The target is a beta-lactamase domain protein from Euzebya. Its binding site combines a largely hydrophobic helical stretch near the C-terminus with neighbouring loops.

Target sequence: MAELDLVIERYQARLDARDIEGLLALQAPDATMMWLPVGTFTGRDAIRGALEMLFTAFPDFERTKDSMISQGNTVALEFMATGTFTGGPFDGYQPTGASGEVIGSELITVDDDGMIMSTRTYWDGMQMARELGLMPDEDSILDRGLHGALNVMTRARRVIRL

The starting design is a 93-residue minibinder that meets this site with two helices.

Starting sequence: SREERRREREVQRARLQNHLKLVEASHDELQDLLEQVLEKLRAAEERAANEGATEEVRELIRAFTEMAAELRAAIRTREELMESIREEIRALN

This is the structural model for those sequences.
Amino acid sequence: MAELDLVIERYQARLDARDIEGLLALQAPDATMMWLPVGTFTGRDAIRGALEMLFTAFPDFERTKDSMISQGNTVALEFMATGTFTGGPFDGYQPTGASGEVIGSELITVDDDGMIMSTRTYWDGMQMARELGLMPDEDSILDRGLHGALNVMTRARRVIRL
Amino acid sequence: SREERRREREVQRARLQNHLKLVEASHDELQDLLEQVLEKLRAAEERAANEGATEEVRELIRAFTEMAAELRAAIRTREELMESIREEIRALN
């Protein structure tokens, strides 16, 4: 239990330092890192790639944790993250130069050796898209086209249930 | 200035590329739904051929046929939009 607090303190400190190899050292060899709007990264090599993508895309990335509770080998926390999308692609999107802020939650589970075996990070992908300038202008041709597609998809999903 | 105009083109190219990705995602989802609707249509047509075309089966065939047509139209519209966006990207080069 005291060991879990220490793991979280190390994790946050290494995240603040953008210390990718230090972050990987906290991970079990087959650990998973899930980012809800993006996907899941399994194993240290995939997690390295995800962290490299994050810190490259947002060179000024910062995160502040808030509200934290723990039970057993799991910690749940809330966070606020900020960054400016300048450095490189993120999840296949090109940098826009926009600054954004997202609020999210994270579950971190450790194994019996105190290694992180699962990190599950949840944030609002639509909030991120709006903050980072990814969404088209309201009522533009593209905006109307995307809404039209959503309407067709909704009807199709109902029809498929028949 | 020349540098400002170059930076403006880079920003616009990135915006267009991001918009293209959004349209491509919707296009992929529409195609997946079309495949599902066509599978349902084939199953309903097989029922009609093997067991007879009851009113229920005929209504299913009509619904799936109409939905497939709607999905195909939506897919074509996205393909046109993607090409239009690609043309805009090329014009910035």
């Amino acid at each position: 239990m005291a060991e879990l607090d220490l793991v979280i303190e190390r994790y946050q400190a290494r995240l603040d330092a953008r210390d990718i190899e230090g972050l990987l050292a906290l991970q079990a060899p087959d650990a998973t890192m899930m980012w809800l709007p993006v996907g899941t990264f399994t194993g240290r090599d995939a997690i390295r790639g995800a962290l490299e993508m994050l810190f490259t895309a947002f060179p000024d990335f910062e995160r502040t944790k808030d509200s934290m509770i723990s039970q057993g080998n799991t910690v749940a926390l809330e966070f606020m993250a900020t960054g400016t999308f300048t450095g490189g692609p993120f999840d296949g999107y090109q940098p826009t130069g926009a600054s954004g802020e997202v609020i999210g939650s994270e579950l971190i589970t450790v194994d019996d050796d105190g290694m992180i075996m699962s990190t599950r990070t949840y944030w609002d992908g639509m909030q991120m898209a709006r903050e980072l300038g990814l969404m088209p202008d309201e009522d533009s041709i593209l905006d109307r086209g995307l809404h039209g597609a959503l309407n067709v998809m909704t009807r199709a999903r109902r029809v498929i249930r028949l | 200035s020349r540098e400002e105009r170059r930076r403006e083109r880079e920003v616009q190219r990135a915006r267009l590329q991001n918009h293209l990705k959004l349209v491509e995602a919707s296009h992929d989802e529409l195609q997946d739904l079309l495949e599902q609707v066509l599978e349902k249509l084939r199953a309903a047509e097989e029922r009609a051929a093997n067991e007879g075309a009851t009113e229920e089966v005929r209504e299913l065939i009509r619904a799936f046929t109409e939905m497939a047509a709607e999905l195909r139209a939506a897919i074509r519209t996205r393909e046109e939009l993607m090409e239009s966006i690609r043309e805009e990207i090329r014009a910035l080069n």

All structures and outcomes here come from structure prediction, and binding has not been measured. Each trial mutates the best design so far, called the template, and is compared with it. Residues belong to the binder unless marked as the target's.

## Trial 1: p.His19Ile

His19, in the first helix, rests against target Pro136 and Leu142. With isoleucine there, the design is expected to be a much weaker binder, and the template stays. Ile19 reaches the same partners and Leu81 gains target Leu142, but Gln17 and Asn18 stop packing against target Gln94, and Leu22 leaves target Leu146. The branched side chain may disturb how this helix sits.

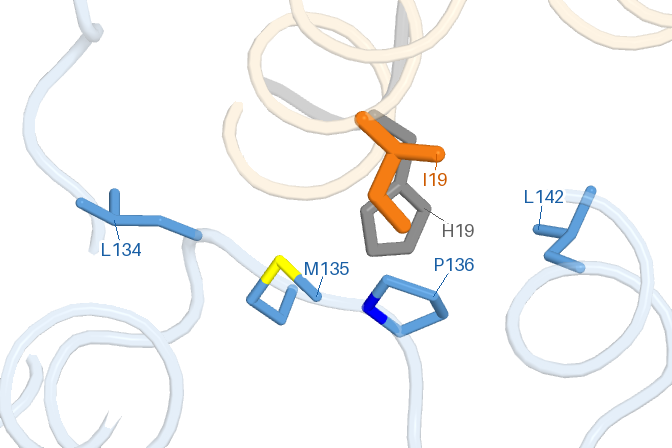
The p.His19Ile site, with the old side chain gray, the new one orange, and target Leu134, Met135, Pro136 and Leu142 blue. The close-ups each come from a single predicted structure, whose polar contacts are dashed; only those that persist from model to model count as bonds in the text.

## Trial 2: p.Ala14Asn

Ala14 only grazes target loop residues Gln94 and Pro95. The asparagine variant outperforms in silico and becomes the template. Asn14 lies against target Gln94 and hydrogen-bonds to the backbone of target Pro95, while Leu81 picks up target Leu142. Loops often leave backbone groups exposed, which probably makes an amide useful here.

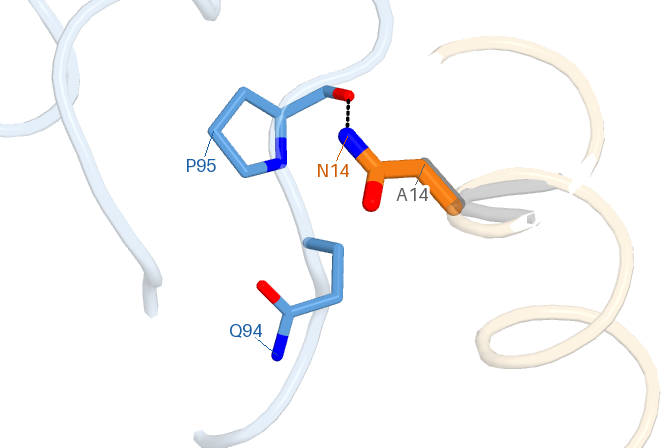
The p.Ala14Asn mutation beside target Gln94 and Pro95.

## Trial 3: p.Thr77Gln

Thr77, in the second helix, has no lasting contact with the target. Glutamine performs about the same in silico and is not kept. It finds no partner either, and Glu70 loses its packing against target Val152 at no apparent cost.

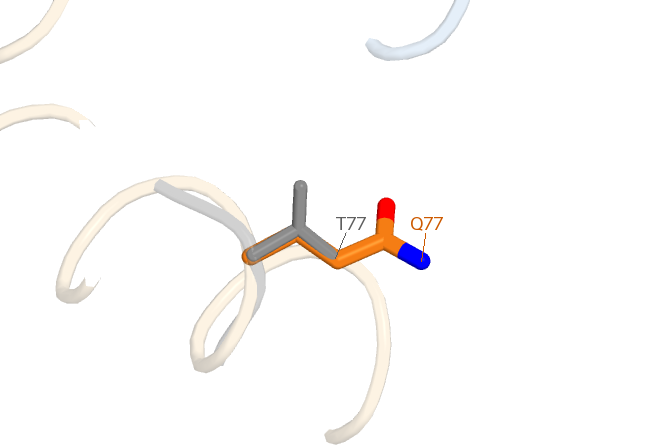
The p.Thr77Gln site, with no target residue near enough to draw.

## Trial 4: p.Arg15Lys/p.Val37Ala/p.Leu81Phe

Arg15 forms a salt bridge with target Asp137, Val37 touches target Ile160, and Leu81 touches target Leu142. The triple mutant is expected to be a stronger binder, and all three mutations enter the template.

Lys15 trades the salt bridge for contact with target Thr96. Ala37 hardly reaches target Ile160, which Leu33 now meets. Phe81 spreads over target Ile141, Leu142 and Gly145, and Ile85 gains target Leu142. An aromatic ring plausibly suits the space that a glycine leaves on a helix, but no single mutation can be credited.

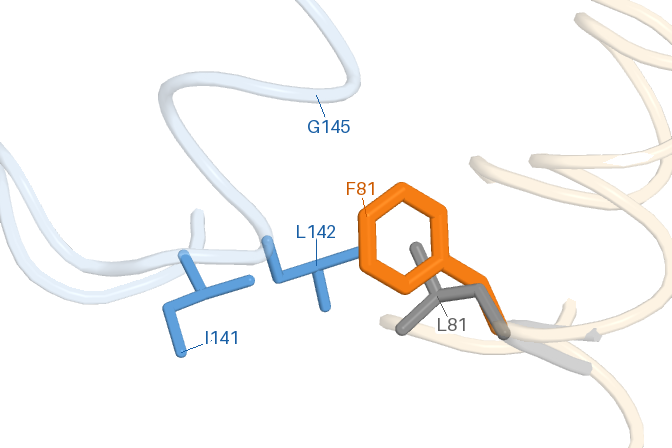
The p.Leu81Phe mutation with target Ile141, Leu142 and Gly145.

## Trial 5: p.Glu29Thr

Glu29 lies against target Met153 and pairs with the positive charge of target Arg157. Threonine underperforms badly in silico and is dropped. It still touches target Met153, but the salt bridge disappears, as does the contact of Gln17 with target Gln94. This position probably needs glutamate's reach and charge.

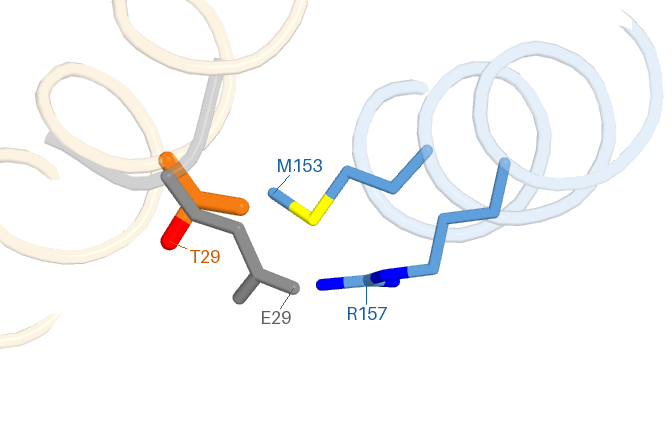
The p.Glu29Thr mutation with target Met153 and Arg157.

## Trial 6: p.Met67Ile

Met67 extends from the second helix to target Arg155, Ala156 and Val159. The isoleucine variant is expected to be a weaker binder, so methionine stays.

Ile67 keeps those partners, and the changes appear far away. Val11 gains target Gly97 and Ala98, Asn14 leaves target Gln94 and Pro95 to bond with the backbone of target Thr96, and Lys15 loses that threonine. The local contacts do not explain the result.

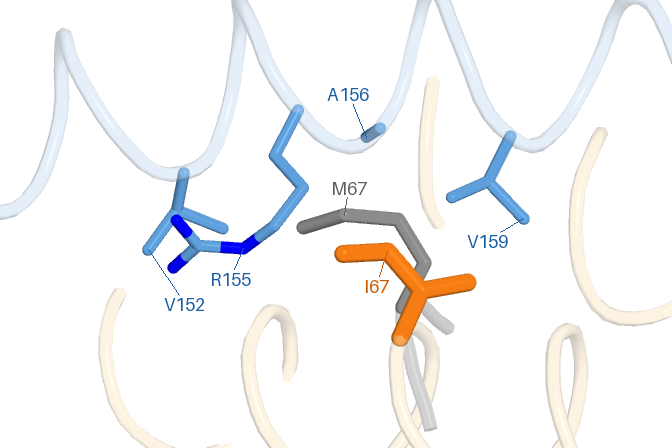
The p.Met67Ile mutation among target Val152, Arg155, Ala156 and Val159.

## Trial 7: p.Lys15Ser/p.Leu33Ile/p.Met67Ala

Lys15 touches target Thr96; Leu33 covers target Met153, Ala156 and Ile160; and Met67 meets target Arg155, Ala156 and Val159. This combination underperforms by a wide margin in silico and is discarded.

Ser15 has no stable partner, Ile33 shifts to target Met153 and Arg157, and Ala67 retains only target Val159. Gln36 also loses target Ile160, and Ile85 loses target Leu142. Thinner packing along the target helix is a likely cause, though each mutation's share is unknown.

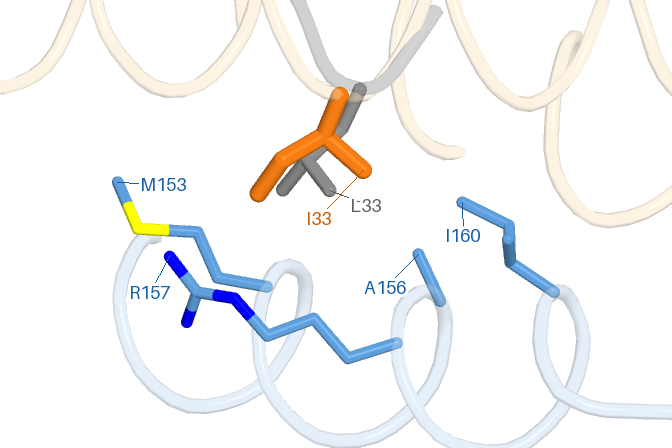
The p.Leu33Ile mutation with target Met153, Ala156, Arg157 and Ile160.

## Trial 8: p.Lys40Met/p.Met67Ala/p.Glu70Trp

Lys40 touches target Ile160, and Met67 sits against target Arg155, Ala156 and Val159. Glu70 contacts target Val152 and forms a salt bridge with target Arg155. The mutant is expected to be a far weaker binder, leaving the template unchanged.

It cannot be placed reliably on the target, so its contacts are unknown. Removing a charge partner, adding a bulky ring and shortening a packing side chain could all contribute.

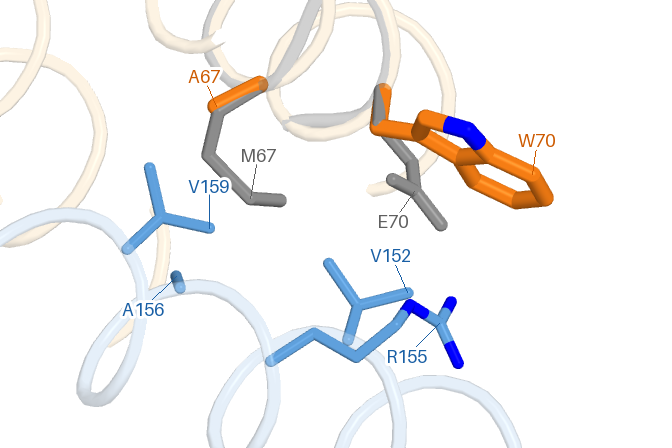
The p.Glu70Trp and p.Met67Ala mutations laid onto the template's pose, with target Val152, Arg155, Ala156 and Val159.

## Trial 9: p.Leu30Ser

Leu30, in the first helix, nestles against target Val152 and Met153. Serine underperforms severely in silico and is not adopted. The prediction yields no trustworthy arrangement of the complex. That one small polar replacement has this effect suggests that Leu30 is a hydrophobic anchor.

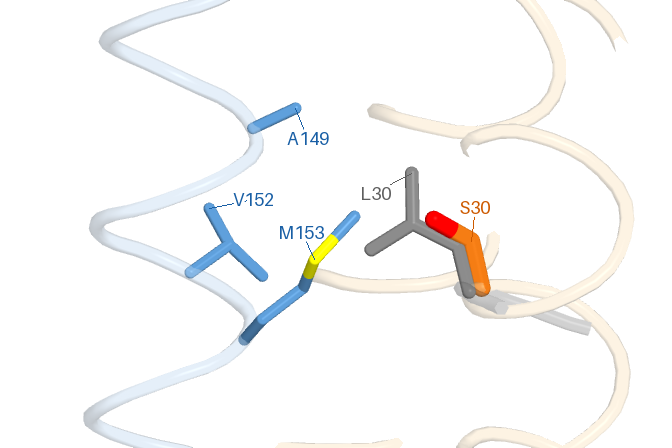
The p.Leu30Ser mutation laid onto the template's pose, with target Ala149, Val152 and Met153.

## Trial 10: p.Leu30Asp/p.Met67Trp/p.Ile85Val

Leu30 contacts target Val152 and Met153; Met67 contacts target Arg155, Ala156 and Val159; and Ile85 contacts target Leu142. Changing all three is expected to give a much weaker binder, and the template holds.

Again, no binding geometry is dependable. A charge facing the hydrophobic patch at position 30 is a plausible cause, given the serine result, but the other mutations may also hurt.

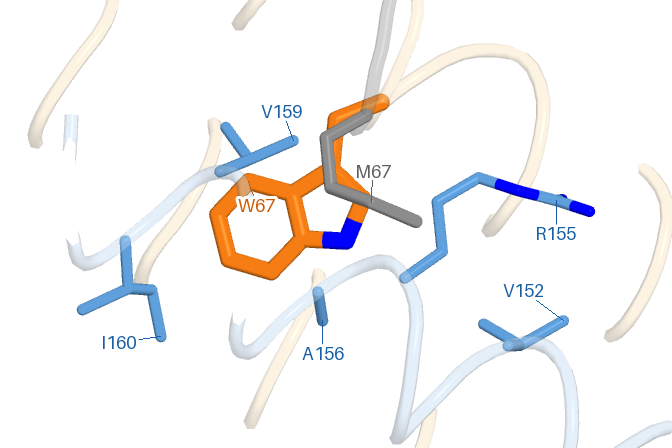
The p.Met67Trp mutation with target Val152, Arg155, Ala156, Val159 and Ile160.

## Trial 11: p.Leu33Val

Leu33 spans target Met153, Ala156 and Ile160. In silico, valine greatly underperforms, so leucine remains. Val33 merely brushes target Ala156, Arg157 and Ile160. Elsewhere, Val23 replaces Ile85 as a partner of target Leu142, and Arg78 gains packing against target Gly145.

Valine and isoleucine both branch next to the backbone, and both give up firm contact with target Ala156 and Ile160 here. Leucine's shape therefore seems to matter as well as its hydrophobicity.

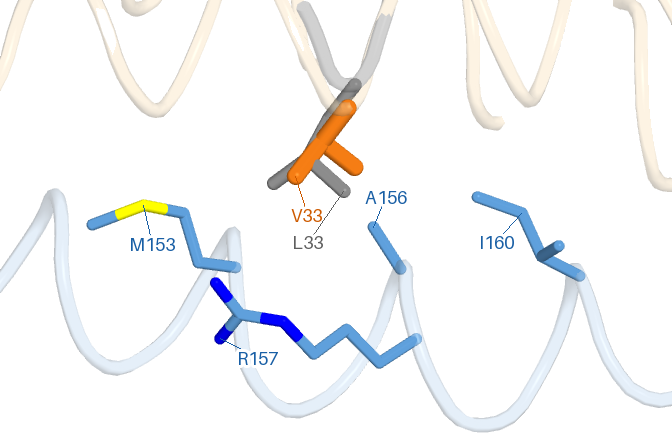
The p.Leu33Val mutation with target Met153, Ala156, Arg157 and Ile160.

## Trial 12: p.Glu35Gly

Glu35, in the first helix, has no consistent partner on the target. Predicted binding is about unchanged with glycine, which is not carried forward. Gly35 also stays clear of the target. Gln17 loses target Gln94, suggesting that this contact matters little.

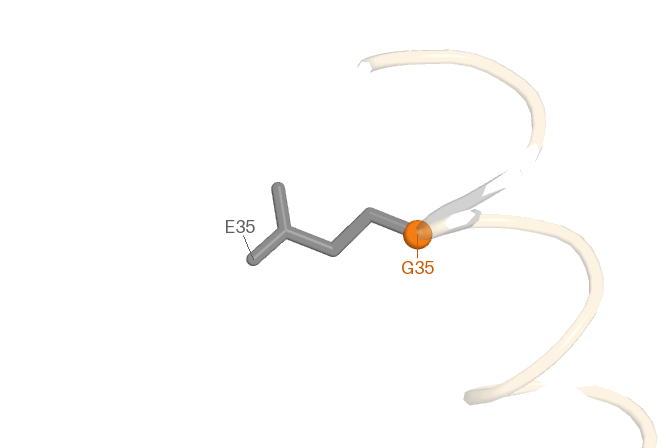
The p.Glu35Gly site, with no target residue close enough to show.

## Trial 13: p.Ile85Val

Ile85, late in the second helix, leans on target Leu142. The valine variant is expected to be a much weaker binder and is set aside. Shorter by one carbon, Val85 makes no lasting contact. Leu22 loses target Leu146 and Gln17 loses target Gln94, although Lys40 gains a hydrogen bond to the backbone of target Ile160. Isoleucine's extra reach probably helps secure this end of the interface.

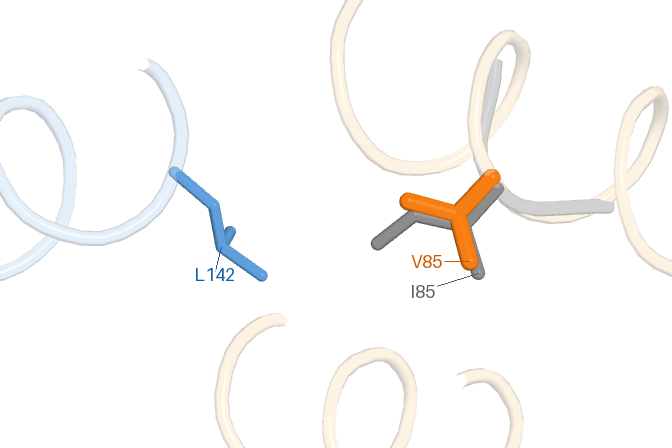
The p.Ile85Val mutation with target Leu142.

## Trial 14: p.Asn14Ala

Asn14 contacts target Gln94 and bonds to the backbone of target Pro95. Returning to alanine underperforms in silico, so asparagine is retained. Ala14 scarcely reaches either residue, Lys15 loses target Thr96, and Ile85 loses target Leu142. This mirrors trial 2 and supports a role for the amide in holding the loop.

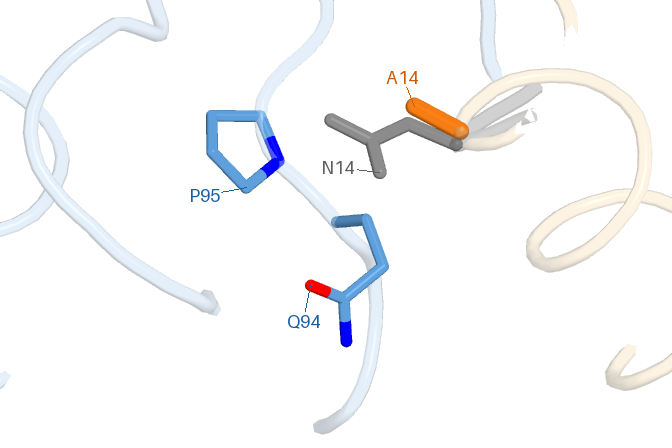
The p.Asn14Ala mutation beside target Gln94 and Pro95.

## Trial 15: p.Ser26Ala/p.Ala49Val/p.Met67Ile

Ser26 lightly touches target Leu146, Ala149 and Met153; Ala49 has no regular contact; and Met67 meets target Arg155, Ala156 and Val159. The variant roughly matches the template in silico and does not replace it.

All three positions keep their contact patterns, while Val11, Asn14 and Lys15 rearrange as in trial 6, so that shift is not necessarily harmful. The mutations at 26 and 49 may offset the cost of Ile67, but the contacts do not show how.

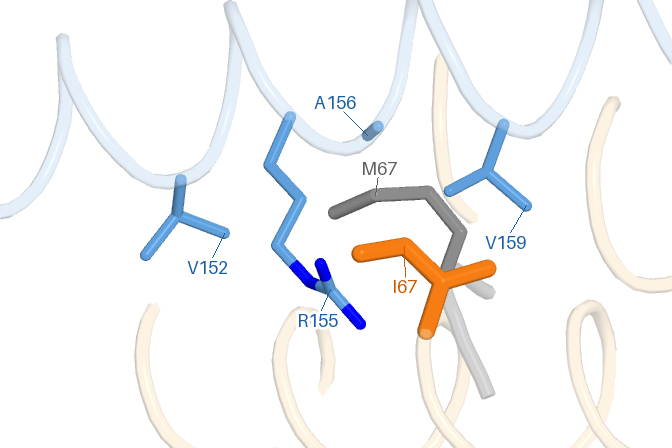
The p.Met67Ile mutation in this combination, with target Val152, Arg155, Ala156 and Val159.

## What the target wants

The best design is the template from trial 4, carrying p.Ala14Asn/p.Arg15Lys/p.Val37Ala/p.Leu81Phe. It is expected to be a stronger binder than the starting design, and its interface is predicted with confidence.

Final sequence: SREERRREREVQRNKLQNHLKLVEASHDELQDLLEQALEKLRAAEERAANEGATEEVRELIRAFTEMAAELRAAIRTREEFMESIREEIRALN

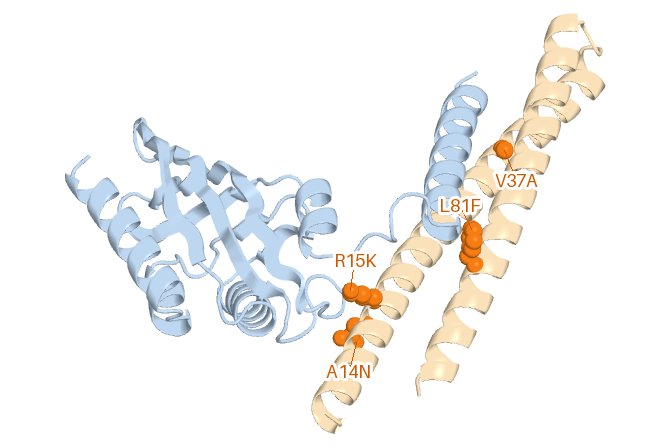
The whole final complex, with the target pale blue, the binder pale orange and the side chains that differ from the start as orange spheres.

The predictions favor hydrophobic side chains long enough to cover the target's helical stretch: leucine at 30 against target Val152 and Met153, leucine at 33 reaching target Ala156 and Ile160, and isoleucine at 85 against target Leu142. Methionine is the best-supported choice at 67. Phenylalanine fits at 81, though it was tested only alongside Lys15 and Ala37.

Around this core, they favor asparagine at 14 to bond with the target's loop backbone, histidine over isoleucine at 19, and glutamate at 29 opposite target Arg157. Glu70 pairs similarly with target Arg155, but its contribution was never isolated.

They disfavor a small polar or acidic residue at 30, shortening 33 or 85 to valine, and giving up the salt bridge at 29. The mutations tried at 35 and 77, outside the interface, make little predicted difference.